Reading a Binder Interface on a PqqD Family Protein, Mutation by Mutation

The target is a PqqD family protein from a Schekmanbacteria bacterium, and the sequence below may be one domain of it. PqqD proteins are best known as small peptide-binding partners in the pathway that makes the cofactor pyrroloquinoline quinone.

Target sequence: MKTKLLERVPVPSEKILSRIENAKAVIFDDSVGEPYLLNETGTLIWQLCDGNLKIKEIIEILCQQFEDDPSRIEKEVLDFIDKLKEKKIISLE

The binder is a 65-residue miniprotein with a long N-terminal loop followed by two helices.

Starting binder sequence: MKKMSFWYNFYVAYTEEVRELIRMLQEVKNDPELRKIKRRELLNMLFDLLLEILDEKEKEEKKAQ

Co-folded model of the target and the binder:
């Protein structure tokens, strides 16, 4: 049910540490010792996964900033959030 | 930029130096006396190194285009 997923809120997991410089993020999962590196676009999505925004709101913000097809933006954001969830970098509430 | 050519990239970069810093972080985590002082320094060193690796990978990817 895609509509119900869009109402969920991505929240950073407690043991995730990060630093952002030059619009790029490095993320470290302190619990398992895993580092992750994000490019500029991944970093932008990551910054919006701060526990304050529904997934649909994240997509709406990105649609206002990019001229790409809204359906592609939605797909890319959902794919990335799924990867962050798979790596336990975020949870959905 | 208003148009995305790459939406996201997700790297895991394990150099010998990165692995060593991570190992040191785990050792400090298990030692209460060292944890307060050394952990912040080691994390800063790790993040500095990861940012350098990320900059190098993006430079290499731009050259390959």
């Amino acid at each position: 049910m895609k509509t119900k997923l869009l109402e969920r809120v991505p929240v950073p997991s407690e043991k995730i540490l990060s630093r952002i410089e030059n619009a790029k993020a490095v993320i470290f999962d302190d619990s398992v010792g895993e580092p992750y590196l994000l490019n500029e676009t991944g970093t932008l999505i990551w910054q919006l996964c701060d526990g304050n925004l529904k997934i649909k709101e994240i997509i709406e913000i990105l649609c206002q900033q990019f001229e790409d097809d809204p359906s592609r933006i939605e797909k890319e954001v959902l794919d990335f959030i799924d990867k962050l969830k798979e790596k336990k970098i975020i949870s959905l509430e | 930029m208003k148009k995305m050519s790459f939406w996201y990239n997700f790297y895991v970069a394990y150099t010998e130096e990165v692995r060593e810093l991570i190992r040191m972080l785990q050792e400090v985590k298990n030692d209460p006396e060292l944890r307060k002082i050394k952990r912040r320094e080691l994390l800063n060193m790790l993040f500095d190194l990861l940012l350098e690796i990320l900059d190098e990978k993006e430079k290499e990817e731009k050259k390959a285009q």

The site has two parts. The binder's loop runs along the target's strand edge near Tyr36 to Leu38 and reaches helical residues such as Thr41, Glu76 and Phe80. The binder's helices cover a greasy patch around the target's Leu17, Val26 and Phe28, bordered by charged Arg19, Glu21 and Lys24. Every structure and every outcome here comes from a computer model that judges predicted interfaces; nothing is measured in a laboratory. Each round changes the working design, which is the best one so far.

1. What happens when two loop residues of the binder change together, Met4→Arg + Phe10→Met? Prediction: the modelled interface improves, and both mutations are carried forward. Binder Met4 packs against target Thr41 and Phe66, whereas Arg4 forms a salt bridge with target Glu40. Met10 keeps Phe10's packing on target Tyr36, Leu38, Phe80 and Lys87 but gives up Leu84 and Ile89. Nearby, binder Phe6 gains Thr41, Ile45 and Leu62, while Trp7 loses some contacts. The new charge pairing may help, though neither mutation is tested alone.

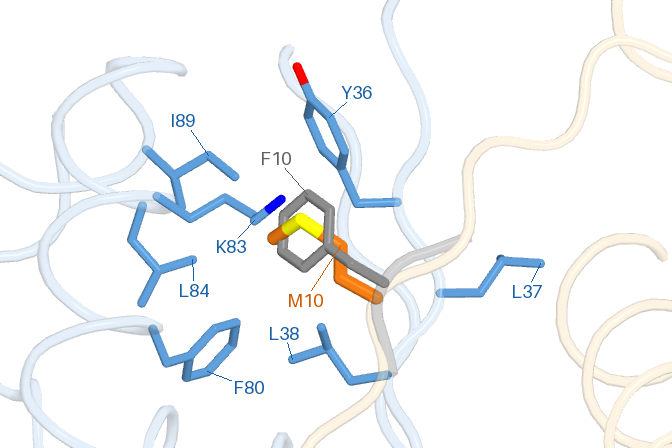
Close-up of Phe10→Met, with the old side chain gray, the new one orange and target residues Tyr36, Leu37, Leu38, Phe80, Lys83, Leu84 and Ile89 blue. Each close-up shows one of several predicted models, with close polar atoms joined by dashes; the discussion ignores those that don't recur across predictions.

2. Can the binder do with less bulk at one loop and one helix position, Phe6→Gln + Leu54→Ala? Prediction: the modelled interaction is about as strong as before, so the working design stays as it is. Phe6 sits among target Thr41, Ile45, Leu62, Phe66, Ile73 and Val77, and Gln6 holds none of them steadily. Ala54 keeps only Lys24, losing Leu37 and Leu38. In return, binder Arg4 and Ser5 gain hydrogen bonds to target Thr41, Asp68 and Arg72, which may offset the lost packing.

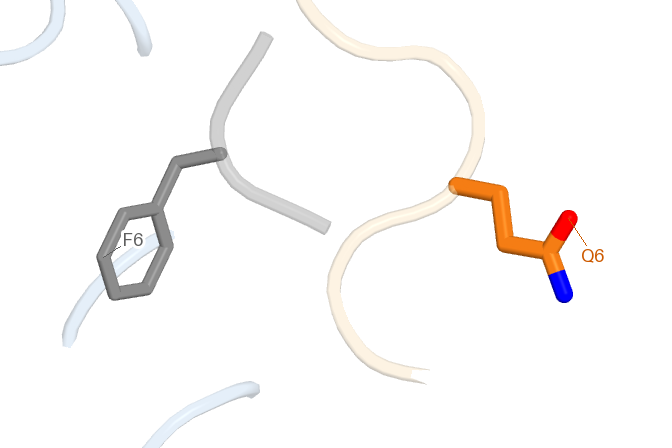
Close-up of Phe6→Gln, with the old binder laid onto the new pose and no target residue close enough to be drawn.

3. What do two loop mutations and one on the second helix do together, Lys2→Arg + Tyr14→Gln + Leu51→Phe? Prediction: the new design scores far above the working design and replaces it. Leu51 packs on target Glu21 and Val26; Phe51 keeps both and adds Arg19 and Ile20. The loop changes look less promising: Arg2 only grazes Gln65 and Phe66, without Lys2's salt bridge to Glu40, and Gln14 loses Tyr14's packing on Pro35. The larger aromatic ring at 51 is a plausible source of the gain, but the three mutations are not separated.

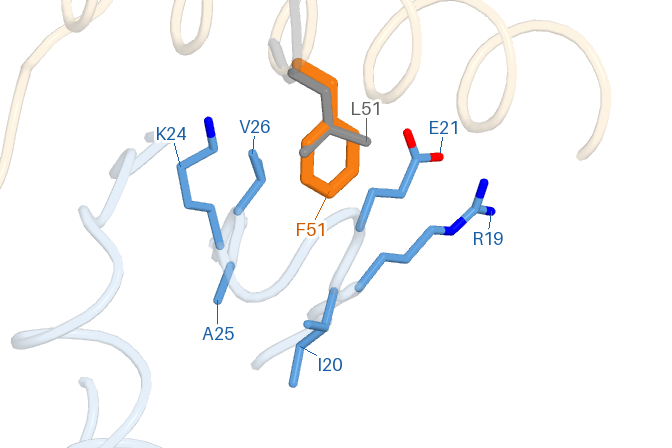
Close-up of Leu51→Phe, with target residues Arg19, Ile20, Glu21, Lys24, Ala25 and Val26.

4. How does the loop respond to Phe6→Tyr + Tyr8→Met? Prediction: the modelled interface deteriorates, and neither mutation is kept. Tyr6 loses Phe6's steady contacts with the target. Met8 still packs on target Thr41, Glu76 and Phe80, but Tyr8's side-chain hydrogen bonds to Asp79 and Lys83 disappear, as does its backbone hydrogen bond to Glu76. Methionine has no hydroxyl group to replace those side-chain bonds, which probably contributes.

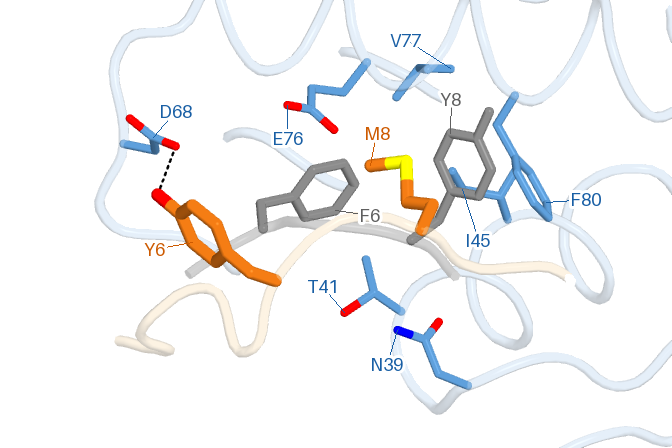
Close-up of Tyr8→Met and Phe6→Tyr, with target residues Asn39, Thr41, Ile45, Asp68, Glu76, Val77 and Phe80.

5. Does a small trim on the first helix matter when paired with a new charge on the second, Ile22→Val + Asn44→Glu? Prediction: the modelled interaction barely changes, and the working design is retained. Val22 still packs on target Phe28 and Gly33 but no longer reaches Pro35. Glu44 only brushes target Arg19, where Asn44 makes a hydrogen bond. Valine is still greasy, so it may be a tolerable substitute; the contacts do not show why the lost hydrogen bond costs so little.

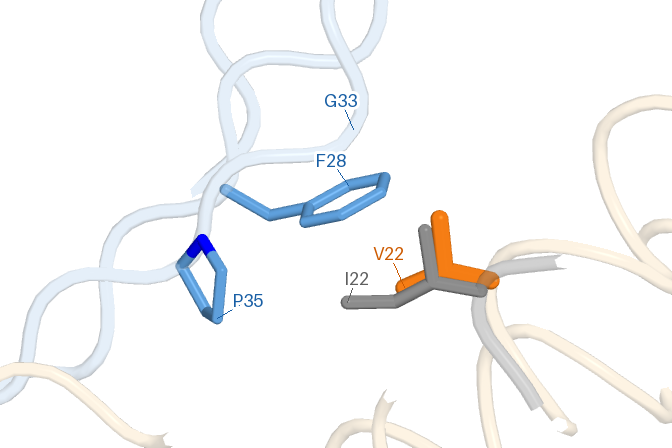
Close-up of Ile22→Val, with target residues Phe28, Gly33 and Pro35.

6. What follows from one loop mutation and two on the second helix, Trp7→Asn + Leu43→Ile + Leu50→Phe? Prediction: this variant scores below the working design, which remains in place. Asn7 keeps the backbone hydrogen bonds to target Asn39 and Thr41 and adds one to Arg72, but loses Trp7's packing on Arg72 and Glu76. Ile43 keeps Leu17 and drops Phe28, while Phe50 gains Phe28. Asparagine is much smaller than tryptophan, so lost packing at position 7 may outweigh the gain at 50.

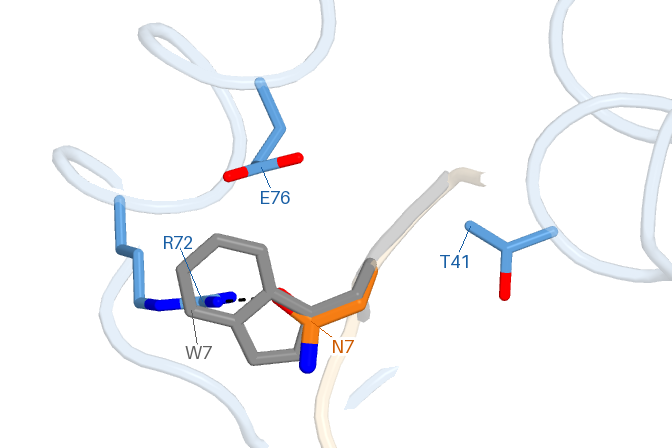
Close-up of Trp7→Asn, with target residues Thr41, Arg72 and Glu76.

7. How does the binder take Arg2→Lys + Leu43→Ile + Leu50→His + Glu58→Asp? Prediction: the modelled interaction gets much weaker, and all four are set aside. The contacts are mixed. Lys2 packs more widely on the target, from Gln64 to Glu67, and Asp58 gains a salt bridge with Lys24, but binder Asp55 loses its own. Ile43 again misses Phe28. His50 touches the same Val26, Pro35 and Leu37 as Leu50 did; a more polar ring may suit that greasy patch poorly, though the contacts do not account for so large a drop.

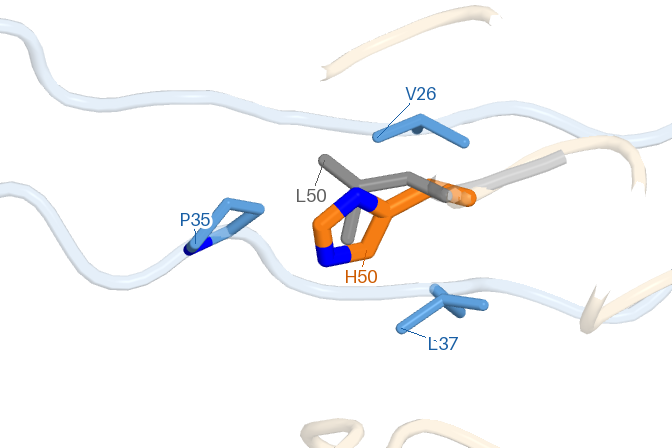
Close-up of Leu50→His, with target residues Val26, Pro35 and Leu37.

8. What if four aromatic residues change at once, two in the loop and two on the second helix: Tyr8→Phe + Tyr11→Phe + Phe47→Met + Phe51→Val? Prediction: the interface scores far below the working design, which is unchanged. The model cannot settle on a reliable arrangement, so there are no new contacts to read. At stake are Tyr8's hydrogen bonds to target Asp79 and Lys83, Tyr11's packing on Leu37, and the broad packing of Phe47 and Phe51 around Arg19 and Val26. Losing two aromatic rings from the helix may be part of the trouble, but no single mutation can be blamed.

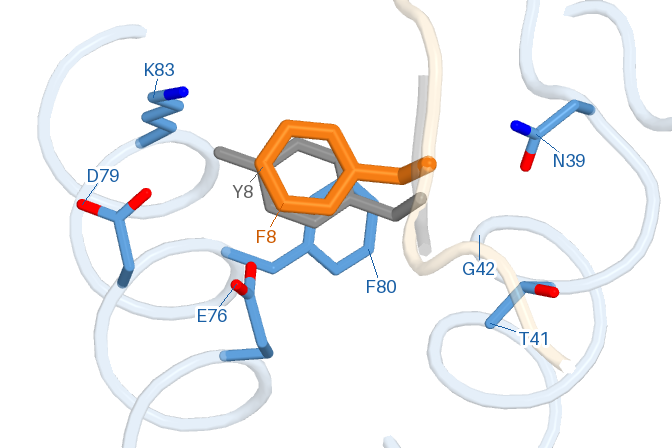
Close-up of Tyr8→Phe, with target residues Asn39, Thr41, Gly42, Glu76, Asp79, Phe80 and Lys83.

9. Does the binder accept Tyr8→Phe + Asn9→Gln in the loop with Ile22→Lys + Ile53→Leu on the helices? Prediction: the modelled interface deteriorates, and the working design stands. Phe8 packs only on target Gly42 and Phe80, without Tyr8's hydrogen bonds. Gln9 preserves all of Asn9's contacts with Asn39. Lys22 still packs on Phe28 and Pro35 and bonds to the backbone of Gly33, while Leu53 scarcely meets Leu37. The hydroxyl missing from position 8 is a reasonable suspect, not a proven one.

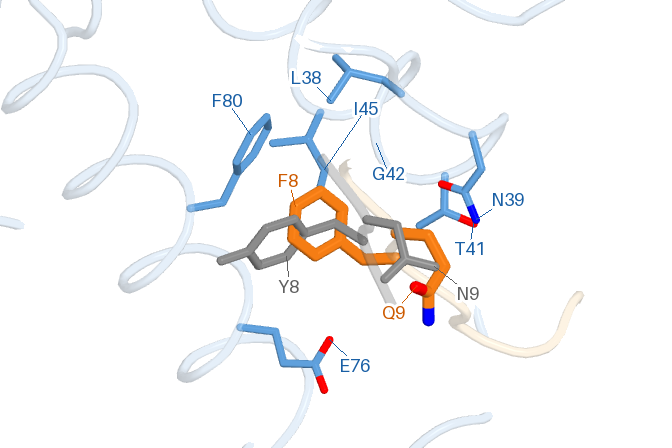
Close-up of Tyr8→Phe and Asn9→Gln, with target residues Leu38, Asn39, Thr41, Gly42, Ile45, Glu76 and Phe80.

10. Can a ring serve at each of two positions, Met10→His in the loop + Asp55→Tyr on the second helix? Prediction: the modelled interaction gets weaker, and neither mutation is adopted. Met10 packs on target Tyr36, Leu38, Phe80 and Lys87; His10 packs only on Lys83. Tyr55 exchanges a salt bridge with Lys24 for hydrogen bonds to Glu21 and Asn22, while binder Glu58 picks up a salt bridge with Lys24. Histidine is more polar than methionine, which may make it a poorer match for the greasy surface.

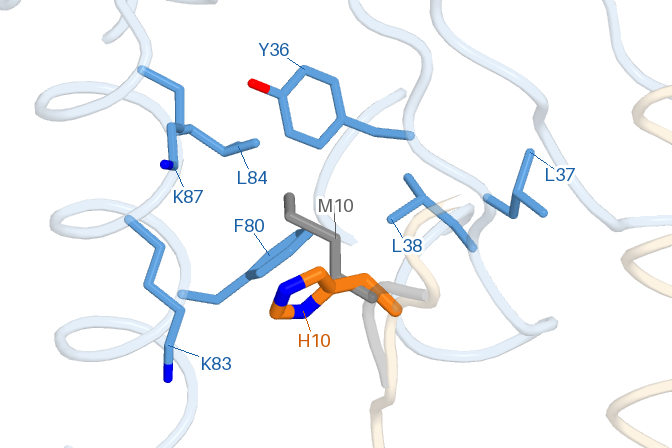
Close-up of Met10→His, with target residues Tyr36, Leu37, Leu38, Phe80, Lys83, Leu84 and Lys87.

11. What changes with Arg2→Glu in the loop, Ile22→Thr on the first helix + Asp55→Ala on the second? Prediction: the variant scores below the working design, which carries on. Glu2 actually gains contacts, a backbone-to-backbone hydrogen bond with target Gln65 and packing on Phe66. Thr22 loses Pro35, and Ala55 has no charge to pair with Lys24, although binder Glu58 takes up that salt bridge. Threonine is more polar than isoleucine, a possible cost beside Phe28, but the contacts leave the cause open.

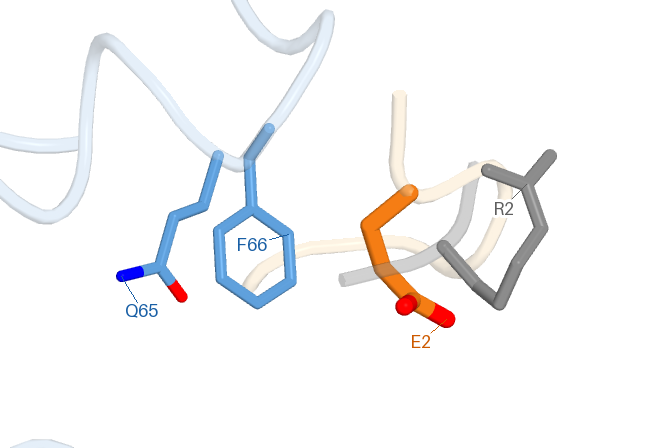
Close-up of Arg2→Glu, with target residues Gln65 and Phe66.

12. What do Lys3→Arg + Ser5→Asn in the loop and Glu17→Arg + Lys38→Tyr on the helices do? Prediction: the modelled interface improves, and all four mutations join the working design. Lys3 hardly meets the target, but Arg3 forms a salt bridge with Glu40, pairs backbone-to-backbone with Gln65 and Glu67, and packs on Phe66. Asn5 makes a backbone hydrogen bond to Asp68. Positions 17 and 38 have no steady target contact before or after. The likeliest contribution is Arg3's charge pairing, though it is not isolated.

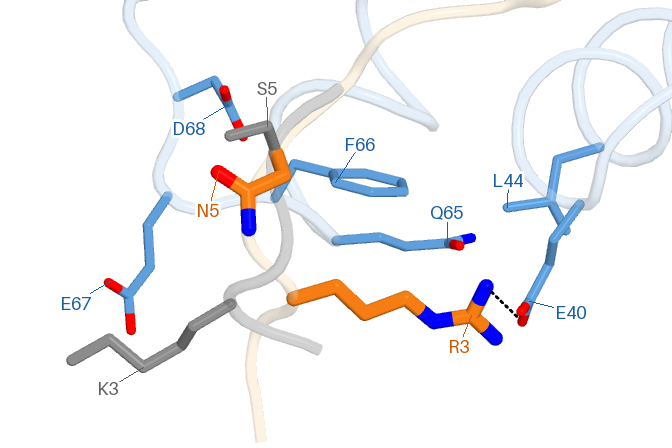
Close-up of Lys3→Arg and Ser5→Asn, with target residues Glu40, Leu44, Gln65, Phe66, Glu67 and Asp68.

13. Is there room for Arg3→Met + Met10→Glu in the loop and Phe47→Trp + Leu54→Glu on the second helix? Prediction: the modelled interaction gets far weaker, and the working design is kept. No dependable pose emerges, so only the old contacts can be discussed: Arg3's salt bridge with target Glu40, Met10's packing around Tyr36 and Phe80, Phe47's around Leu17 and Phe28, and Leu54's on Lys24 and Leu37. Putting acidic groups in place of two greasy side chains may be costly, but the four mutations cannot be ranked.

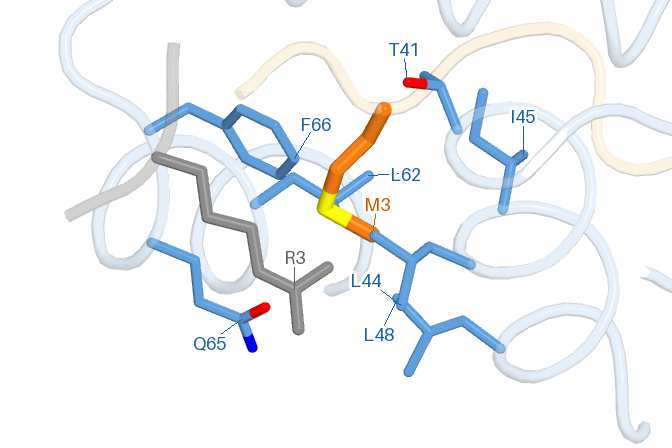
Close-up of Arg3→Met, with the variant laid onto the earlier design's pose and target residues Thr41, Leu44, Ile45, Leu48, Leu62, Gln65 and Phe66.

14. How much does the loop's first stretch depend on its large side chains when Arg2→Ser + Phe6→Ala are joined by Leu54→Gln on the second helix? Prediction: the modelled interface deteriorates, so none of the three is kept. In the working design, Arg2's side chain now bonds to the backbone of target Cys63 and Phe66; Ser2 holds nothing steadily. Ala6 barely reaches Arg72, and binder Arg3 loses its contacts with Gln65, Phe66 and Glu67. Gln54 gains bonds to the backbone of Ala25 and Leu38. The small residues at 2 and 6 probably leave too little contact.

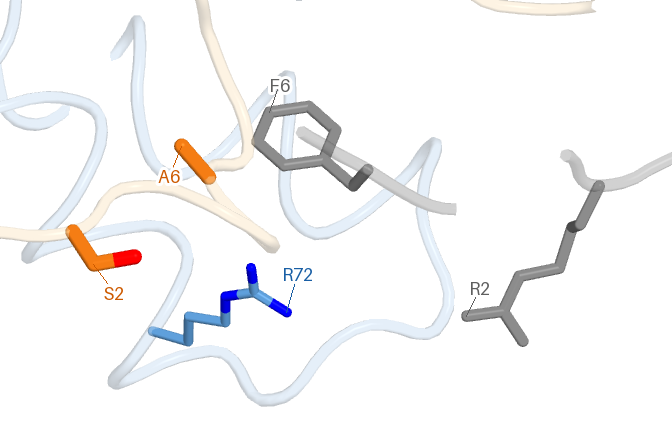
Close-up of Phe6→Ala and Arg2→Ser, with the old binder laid onto the new pose and target residue Arg72.

15. Would other aromatics do as well, Tyr8→Trp in the loop + Phe51→Tyr on the second helix? Prediction: the pair scores below the working design, which is not replaced. Trp8 adds packing on target Ile45 and bonds to Glu76 but loses the hydrogen bond to Asp79. Tyr51 bonds to the backbone of Arg19, Glu21 and Lys24, yet no longer packs on Arg19 and Ile20. Tyrosine's added polarity may not repay that packing; the contacts only partly explain the result.

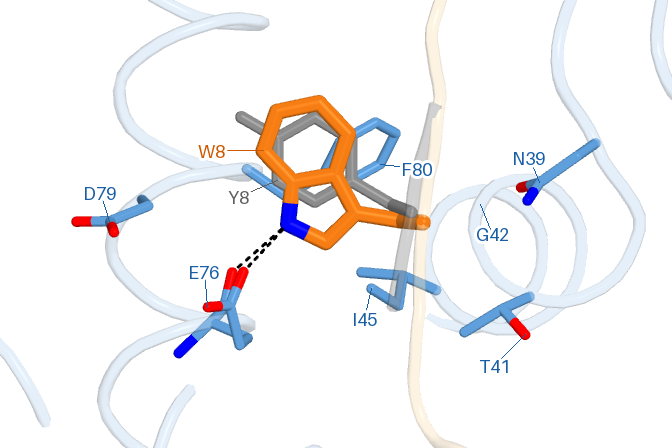
Close-up of Tyr8→Trp, with target residues Asn39, Thr41, Gly42, Ile45, Glu76, Asp79 and Phe80.

16. What happens when three loop positions change, Arg2→Ser + Phe6→Ala + Met10→Arg? Prediction: the modelled interaction gets far weaker, and the working design survives intact. The binder shifts on the target, and none of the three new side chains keeps a steady contact. Binder Glu58 gains a salt bridge with Lys24 but also comes near Glu40, a like charge. A charged arginine is probably a poor stand-in for greasy Met10 beside Tyr36, Leu38 and Phe80.

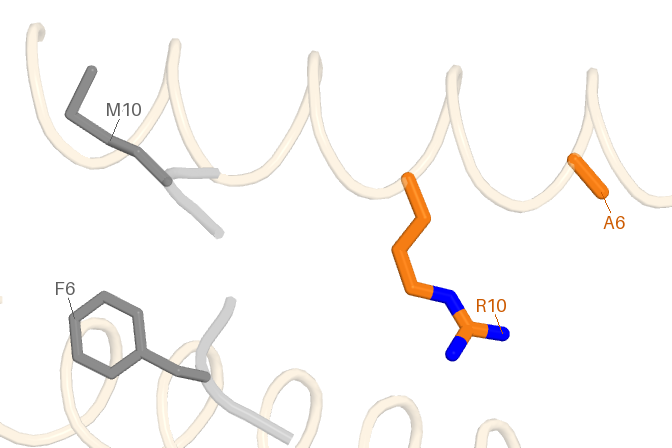
Close-up of Phe6→Ala and Met10→Arg, with the old binder laid onto the new pose and no target residue close enough to be drawn.

17. How does the second helix cope with Phe47→Glu + Phe51→Tyr, alongside Arg4→Lys in the loop? Prediction: the interface scores far below the working design, and all three mutations are dropped. Lys4 packs on target Glu67 just as Arg4 does. Glu47 abandons Leu17, Val26 and Phe28 and lies near Glu21, while Tyr51 packs on Glu21 and Asn22 instead of Arg19, Ile20 and Val26. Replacing a greasy ring with a negative charge near Glu21 is a likely, though unisolated, cause.

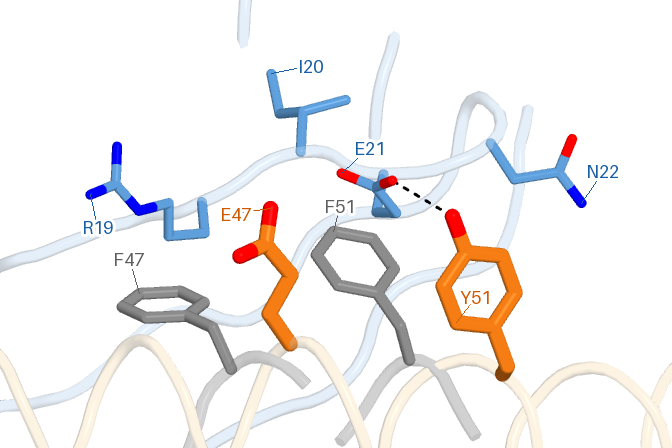
Close-up of Phe51→Tyr and Phe47→Glu, with the old binder laid onto the new pose and target residues Arg19, Ile20, Glu21 and Asn22.

The best design overall is the one formed in round 12, and its modelled interface scores far above the starting design's.

Final binder sequence: MRRRNFWYNMYVAQTERVRELIRMLQEVKNDPELRKIYRRELLNMLFDLLFEILDEKEKEEKKAQ

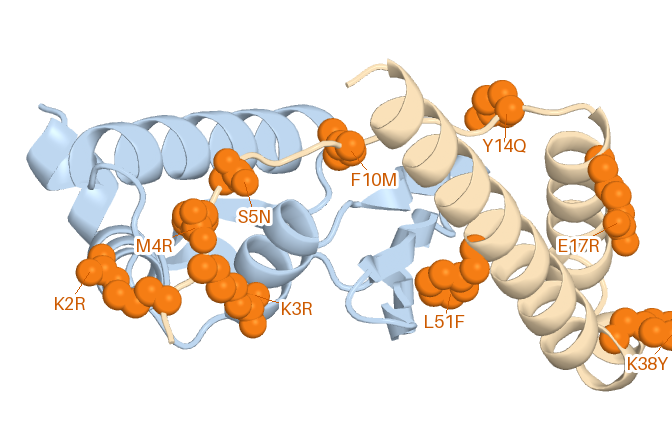
The whole final complex, with the target pale blue, the binder pale orange and the side chains that differ from the start shown as orange spheres.

What does this target want from a binder? The predictions favor greasy aromatic side chains on the second helix: Phe47 over Leu17, Val26 and Phe28, and Phe51 over Ile20 and Val26. Every replacement tried at either position falls in a losing round, always with other mutations. In the loop, they favor Tyr8, which combines packing with hydrogen bonds, and an uncharged, flexible Met10 against Tyr36, Leu38 and Phe80. Phe6 fills a largely greasy pocket, but its importance is less certain, since Gln6 appears in a round that changes almost nothing.

Near acidic Glu40, a positive side chain such as Arg3 looks useful, and Arg2 adds bonds to the target's backbone. Position 22 seems to tolerate valine, while lysine and threonine appear there only in losing rounds. The things to avoid are charged groups at positions 10 and 47, and small residues at 2 and 6 together. Because mutations are always made in groups, these are leanings of the model, not isolated effects, and whether any of these designs really binds remains unknown.